A tryptophan in a loop, with a strand rich in arginine and lysine nearby, marked the site a nanobody (VHH) addressed on a putative secreted protein from Donghicola. All structures and binding effects described here were computed, not measured.

Target sequence: MRISSLLYPCLIGLLLGTPAHADEGVVEATKTTRKGMGWRVEVTVRHPDSGWDHYINYWIVETHAGDEIARRKLLHPHVNEQPFTRSLTSLTVPDGVHKVYIRLHCKRDGLSKTRYMVKLKK

Starting nanobody: QVQLQESGGGLVQAGGSLRLSCAAAGRTSSIDEVGWFRQAPGKEREFVGTMEWSSGRTYYADSVKGRFIISRDNAKNTVYLQMNSLKPEDTAVYYCAANGLGPSSGYNYAYWGQGTQVTVSS

Backbone model:
């Protein structure tokens, strides 16, 4: 019985199904593009959106200190479009800021505890 | 800061076609996403389709995929919904919605039109 492959899928499935943060959603990818003196920020999200009462309704951009400096509203639930990618066309950051952090907001569960670092490359 | 006005609704027979327009006015240079939604009496608002402004990428609800097409005219700041092979189940008030930057850099606001009635008779 070569169950090492079964252990990986079973362990992955158990881990994904049990954490208290399973419903926060996940930022799977980010991409930044310089736009003049600011940035276009793309964020790819996965979350079990199920309708207007349960979906990621925005994500925010924070400084390291936790100050919210931007917000991208999401117009609708993405029940069948998972993962989904949306962008904030223009982000301006304070002078000297080279990293920002994304947090997801679920309409039902609130702001994610997890935050995702994004480097702003010149 | 953005005003949206739908037009082109009306009565059409099943199997017919109709094109809705969504004219945007005001500070339209910072739109991130525009979309179409619909609501029949006694039902929740339903996602129909959206377009990400910078890429032109579109996404559609399964119920309309292959029948409805979103397009745009950048010179007129207008988004269209071409509805083909219409069914009585498509009867609804159709809304366009957009999000884009408000007074503060980085912050989205969502803007909704007043809606246009589409009635598909059998």
């Amino acid at each position: 019985m070569r169950i090492s492959s079964l252990l990986y899928p079973c362990l992955i499935g158990l881990l994904l199904g049990t954490p208290a943060h399973a419903d926060e959603g996940v930022v799977e990818a980010t991409k930044t593009t310089r736009k003049g003196m600011g940035w276009r920020v793309e964020v790819t999200v996965r979350h079990p959106d199920s309708g207007w009462d349960h979906y990621i309704n925005y994500w925010i951009v924070e400084t390291h200190a936790g100050d919210e400096i931007a917000r991208r509203k999401l117009l609708h639930p993405h029940v069948n479009e998972q993962p989904f990618t949306r962008s904030l066309t223009s982000l301006t950051v304070p002078d000297g800021v080279h990293k920002v952090y994304i947090r997801l907001h679920c309409k039902r569960d609130g702001l994610s505890k997890t935050r995702y670092m994004v480097k702003l490359k010149k | 800061q953005v005003q949206l006005q739908e037009s082109g609704g009306g009565l059409v027979q099943a199997g017919g076609s109709l094109r809705l327009s969504c004219a945007a006015a005001g500070r339209t240079s910072s739109i991130d996403e525009v979309g179409w939604f619909r609501q029949a009496p006694g039902k929740e608002r339903e996602f129909v389709g959206t377009m990400e402004w910078s890429s032109g990428r579109t996404y559609y609800a399964d119920s309309v995929k292959g029948r409805f097409i979103i397009s745009r005219d950048n010179a007129k700041n207008t988004v269209y919904l071409q509805m083909n092979s219409l069914k009585p189940e498509d009867t609804a008030v159709y809304y366009c919605a957009a999000n884009g930057l408000g007074p503060s850099s980085g912050y989205n606001y969502a803007y909704w039109g007043q809606g246009t009635q589409v009635t598909v008779s059998s």

Numbering runs sequentially along each chain, not by an antibody scheme. In the starting model, the nanobody's framework residues F37, R45 and F47 covered the target's W52, L75 and H76. CDR3 ran along the target strand from I69 to K73, pairing with its backbone, while acidic residues in CDR1 and CDR2 met target arginines. Each variant was made from the best design so far, the incumbent, and compared with it. All replacements were in the nanobody.

As far as binding the target went, the combination of E52->G, Y59->V and N108->F was predicted to be highly detrimental. In CDR2, E52 had formed a salt bridge with the target's R40 and a hydrogen bond with S87, and Y59 had rested against target E81. In CDR3, N108 had hydrogen-bonded to the target backbone at R71 and K73. The variant could not be placed reliably on the target. Losing polar partners may have mattered, but no single replacement could be blamed.

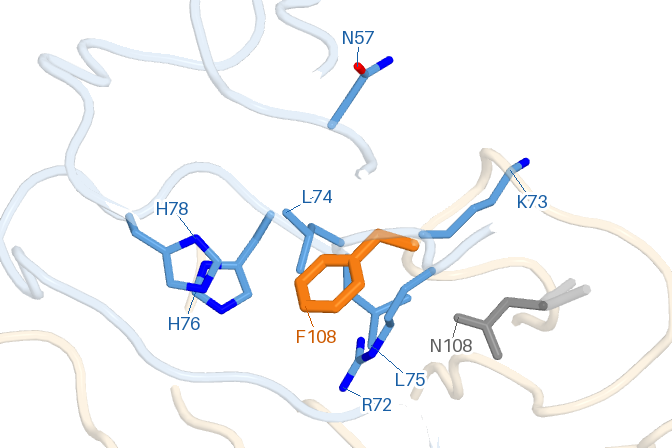
N108->F is overlaid on the earlier pose near target R72, K73 and L75, with the old side chain gray, the new one orange and target residues blue. These views use one predicted model apiece and draw its polar contacts as dashes; the description keeps to bonds found in a majority of the models.

S105->A with A110->R greatly weakened predicted binding. Both lay in CDR3, where S105 had only grazed the target's I69 and T92, and A110 had sat against target K73. No dependable complex emerged. An arginine beside that lysine could have been repelled, although the loss of the serine hydroxyl was not tested separately.

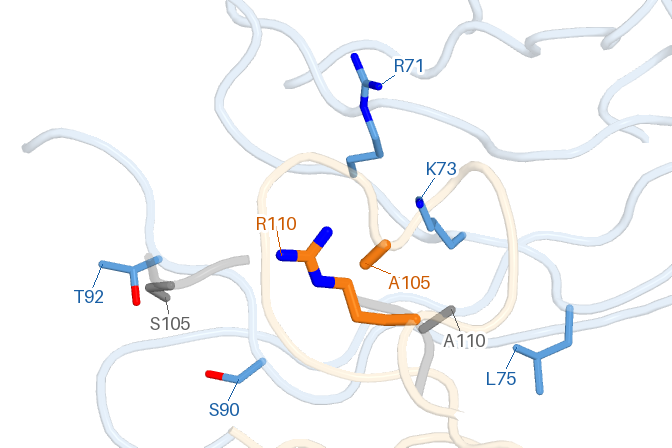
S105->A and A110->R are overlaid on the earlier pose near target K73, S90 and T92.

Engineered into the incumbent, Y59->L and A110->I tightened modelled binding. L59 kept the tyrosine's contact with target E81, while I110 reached beyond K73 to the target's L75. A branched hydrocarbon suits both a leucine and the nonpolar stem of a lysine, so this was a plausible source of the gain, though the two replacements were not separated. Elsewhere, the nanobody's D32 left target T89 and took over the salt bridge to R72 from E33. Both replacements were carried forward.

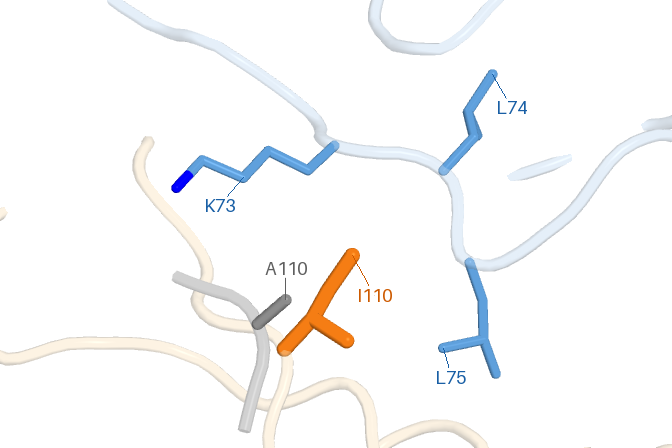
A110->I is shown with target K73, L74 and L75.

For binding to the target, L101->W was computed to be beneficial. This CDR3 leucine had hardly reached target T89. The tryptophan spread across the target's R72, S87, L88 and T89, and hydrogen-bonded to T89. Its broad indole ring probably covered surface that leucine had left open, and such a ring is a good partner for arginine. W101 joined the incumbent.

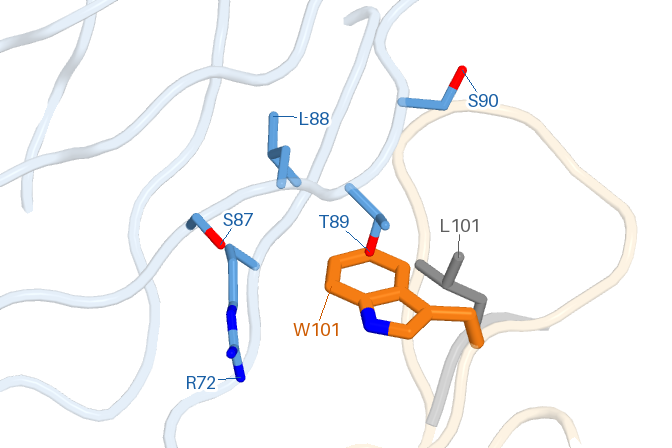
L101->W is shown with target R72, S87, L88 and T89.

E33->V sharply weakened binding in the prediction. This CDR1 glutamate had lain against the target's L75 and formed a salt bridge with R86. With valine, the model found no convincing way to seat the nanobody. Valine is shorter and uncharged, so the lost pairing with R86 was a reasonable explanation.

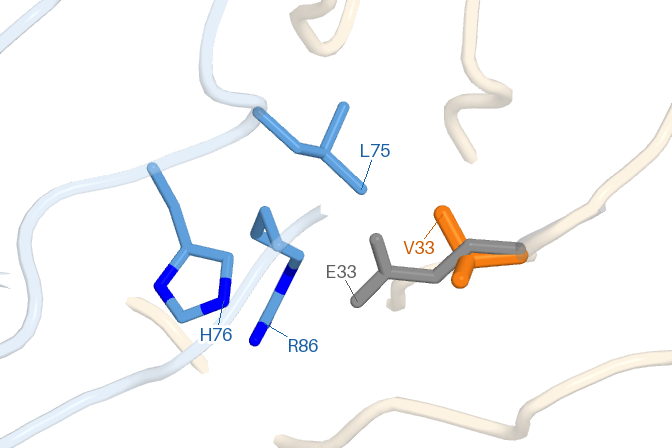
E33->V is overlaid on the earlier pose near target L75, H76 and R86.

Introduced into the incumbent, A98->L and Y107->T loosened predicted binding. In CDR3, A98 had brushed target L75, but the larger leucine made no lasting contact. Y107 had stretched over the target's I69, A70 and R71 and hydrogen-bonded to E68, whereas threonine only skimmed R71. The nanobody's S105 also lost the hydrogen bonds it had by then formed with target T92. The missing ring looked the likelier cause, but this pair could not establish that.

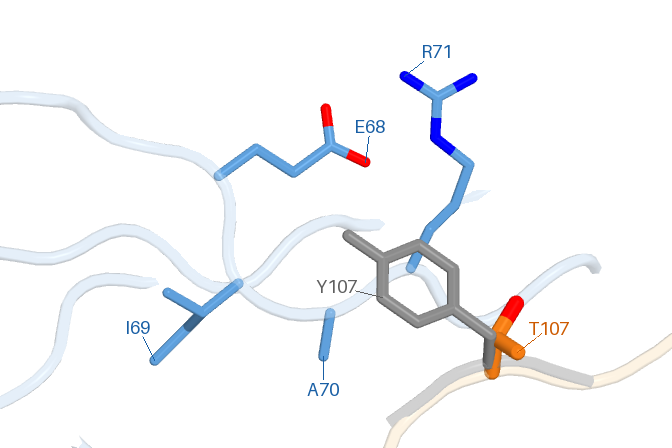
Y107->T is shown with target E68, I69, A70 and R71.

Where target binding was concerned, I110->Q was predicted to be very damaging. Isoleucine had lain against both K73 and L75 of the target, and the glutamine variant had no trustworthy bound model. Because this replacement came alone, it pointed directly to position 110, where a polar amide apparently could not stand in for a compact hydrophobic group.

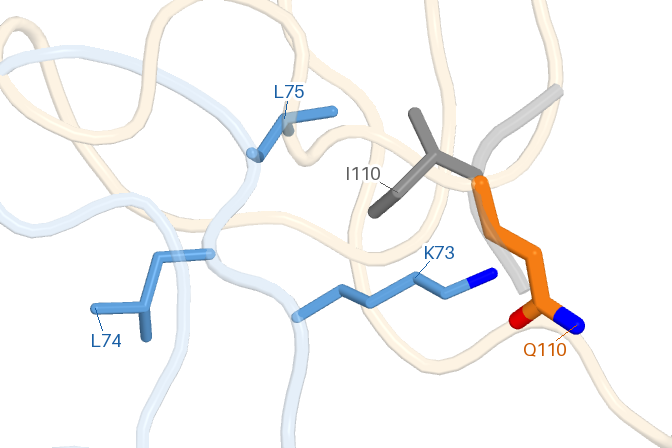
I110->Q is overlaid on the earlier pose near target K73, L74 and L75.

G35->F, S105->N and I110->Y together weakened computed binding severely. In CDR1, F35 pressed against target L75, which glycine had scarcely met. N105 lay against target S90 but lacked the serine's hydrogen bonds to T92. Y110 covered the target's K73, L74 and L75, with hydrogen bonds to R72 and the nearby backbone. Meanwhile, the nanobody's E44 and W112 lost their contacts with target W52. Added bulk around L75 may have disturbed the fit, and the new contacts evidently did not compensate.

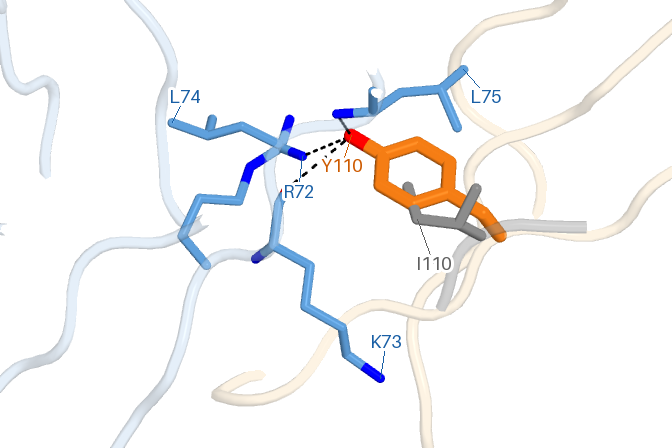
I110->Y is shown with target R72, K73, L74 and L75.

Built into the incumbent, R57->E greatly loosened modelled binding. This CDR2 arginine had stood close to the target's R86, so reversing its charge might have been expected to turn repulsion into attraction. Instead, the variant yielded no credible complex. The original contacts did not explain the result.

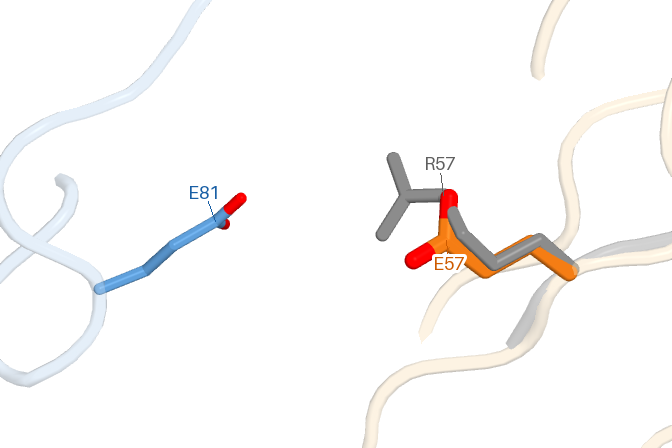
R57->E is overlaid on the earlier pose near target E81.

In terms of binding the target, Y107->I was predicted to be detrimental. Isoleucine retained only a glancing contact with target R71, giving up the tyrosine's coverage of I69 and A70 and its hydrogen bond to E68. Hydrophobicity alone therefore seemed insufficient here, as a short branched side chain has neither the reach nor the flat face of a phenol ring.

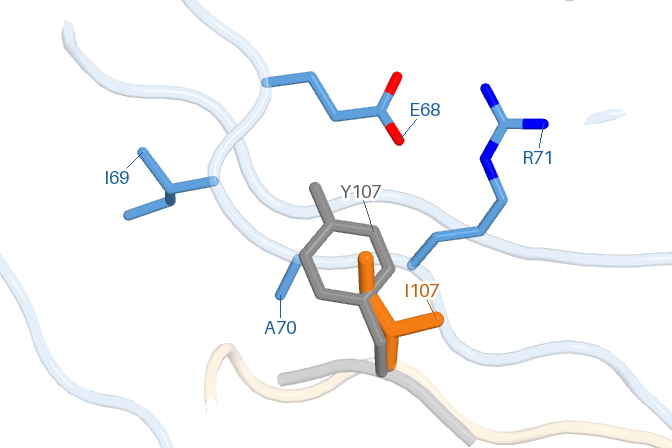
Y107->I is shown with target E68, I69, A70 and R71.

Y107->N weakened predicted binding. Asparagine made only faint contact with the target's A70 and R71. Although its amide can donate a hydrogen bond, it did not reproduce the tyrosine's bond to target E68, probably because it was too short.

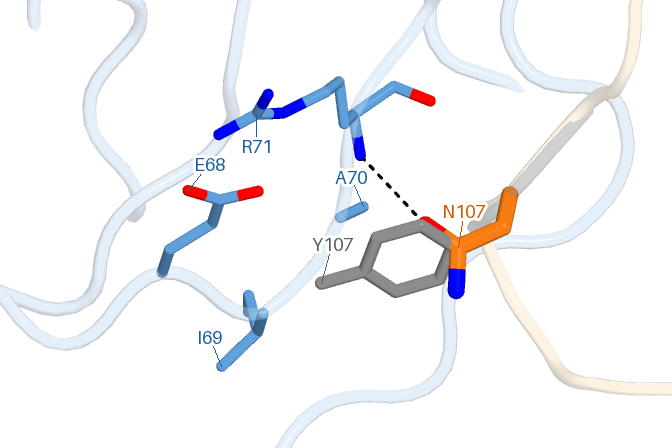
Y107->N is shown with target E68, I69, A70 and R71.

Engineered into the incumbent, E52->W, N99->V and S104->R tightened computed binding. The nanobody's E52 had by now lost its consistent contact with the target, and tryptophan in its place lay against target R86. In CDR3, N99 had been only fleetingly near target R72 and K73, whereas valine settled against L75. Position 104 had no lasting contact as either serine or arginine. Although the nanobody's E33 slipped off L75, the new ring-to-arginine and hydrophobic contacts offered plausible reasons for the gain. Credit could not be divided, and all three replacements were kept.

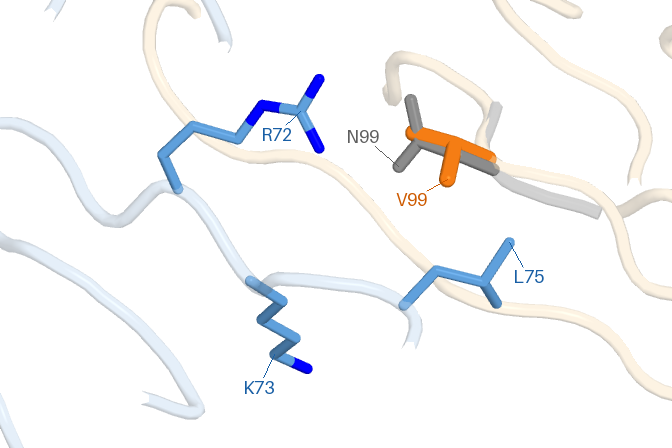
N99->V is shown with target R72, K73 and L75.

As far as binding the target went, V99->I was predicted to be roughly neutral. Isoleucine met the target's L75 just as valine had, and its extra carbon found no new partner. Either branched side chain seemed adequate, and the incumbent kept valine.

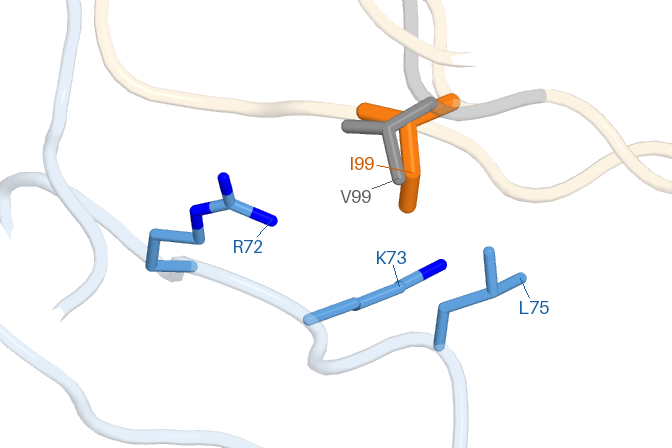
V99->I is shown with target R72, K73 and L75.

W101->D with G106->K markedly weakened modelled binding. Aspartate hydrogen-bonded to target T89 but surrendered the ring's contacts with R72 and L88. G106, also in CDR3, had paired through its backbone with the target's R71 and S90. Lysine kept the R71 pairing and reached E68 and I69, but lost S90. The nanobody shifted on the target, and S105 let go of T92. Removing the indole, putting a side chain on the glycine, or both could have been responsible.

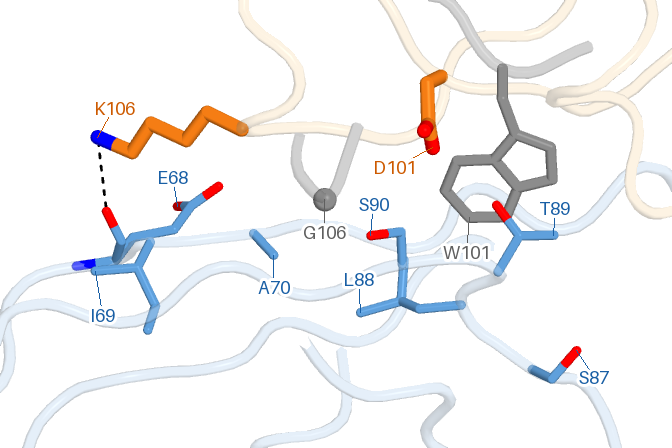
G106->K and W101->D are shown with target E68, I69, L88, T89 and S90.

Placed in the incumbent, Y107->D loosened predicted binding. Tyrosine had spanned the target from E68 to R71, hydrogen-bonding to E68 and the A70 backbone. Aspartate made only marginal contact with R71, despite their opposite charges, and small gains at the nanobody's W101, S105 and N108 did not make up for it. As with the other short side chains here, the lost ring was the simplest explanation.

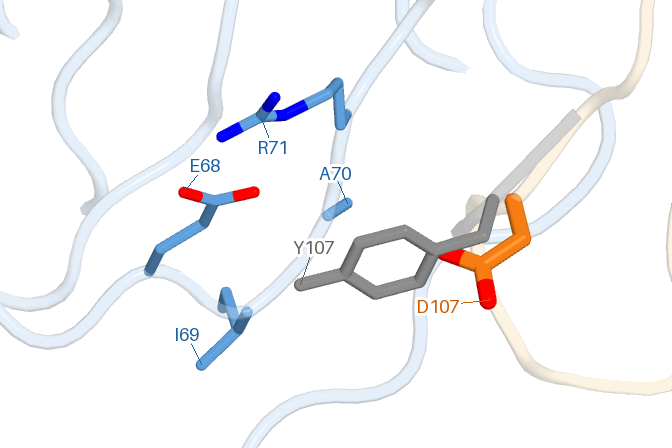
Y107->D is shown with target E68, I69, A70 and R71.

For binding to the target, L59->R, Y107->N and N108->V were together computed to be strongly detrimental. R59 added a salt bridge to the existing contact with target E81. N107, however, was left with a hydrogen bond to the target's R71 backbone, and V108 stayed against R72 and K73 without the asparagine's hydrogen bond to the K73 backbone. The nanobody's W101 also parted from R72. Y107->N had already been unfavorable alone, and the larger loss here suggested a further cost from at least one other replacement.

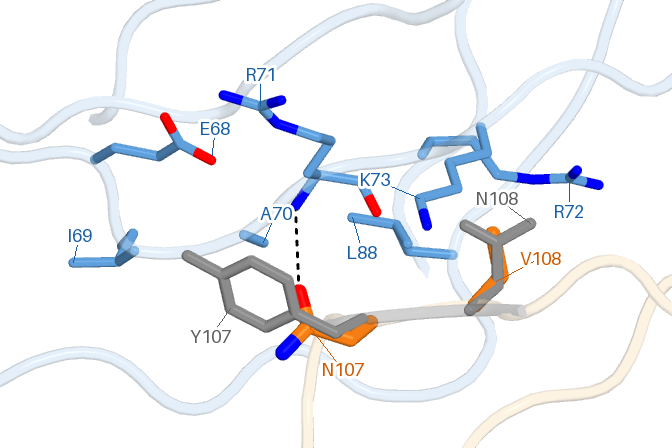
Y107->N and N108->V are shown with target E68, I69, R71, R72 and K73.

The best design overall carried E52->W, Y59->L, N99->V, L101->W, S104->R and A110->I. It was predicted to bind far better than the starting nanobody, with a confidently modelled interface.

Final nanobody: QVQLQESGGGLVQAGGSLRLSCAAAGRTSSIDEVGWFRQAPGKEREFVGTMWWSSGRTLYADSVKGRFIISRDNAKNTVYLQMNSLKPEDTAVYYCAAVGWGPRSGYNYIYWGQGTQVTVSS

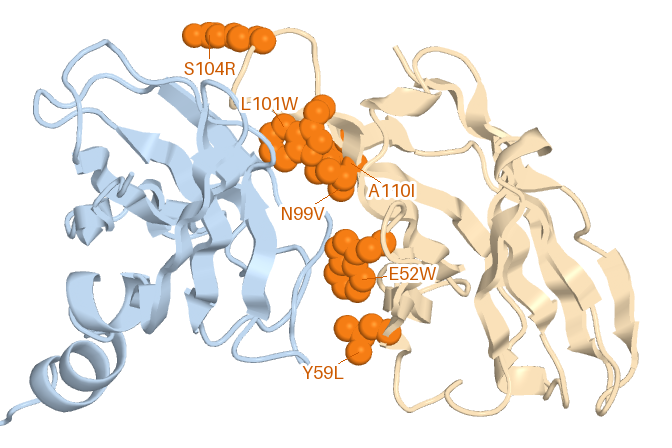
The whole final complex is shown with the target pale blue, the nanobody pale orange and the side chains that differ from the start as orange spheres.

The predictions favored a binder that covered the target's W52, L75 and H76 with nonpolar groups while laying CDR3 along the neighboring strand. Framework residues F37, R45, F47 and W112 supplied much of that cover, though none was varied. The clearest preferences were tyrosine at nanobody position 107, across target E68 to R71, tryptophan at 101, against R72, L88 and T89, and a compact hydrophobe at 110, against K73 and L75. Valine or isoleucine served at 99. With less certainty, since they changed only alongside other residues, the models favored tryptophan at 52, leucine at 59, and the hydrogen-bonding run of S105, G106 and N108.

They argued against shortening Y107, putting glutamine at 110 and, more tentatively, placing arginine or tyrosine there. They also disfavored E33->V and R57->E, although neither original residue held a steady contact in the final model. Charge matching alone was a poor guide on this basic surface, where the predicted gains came with aromatic and branched side chains lying against leucines and the long side chains of arginine and lysine.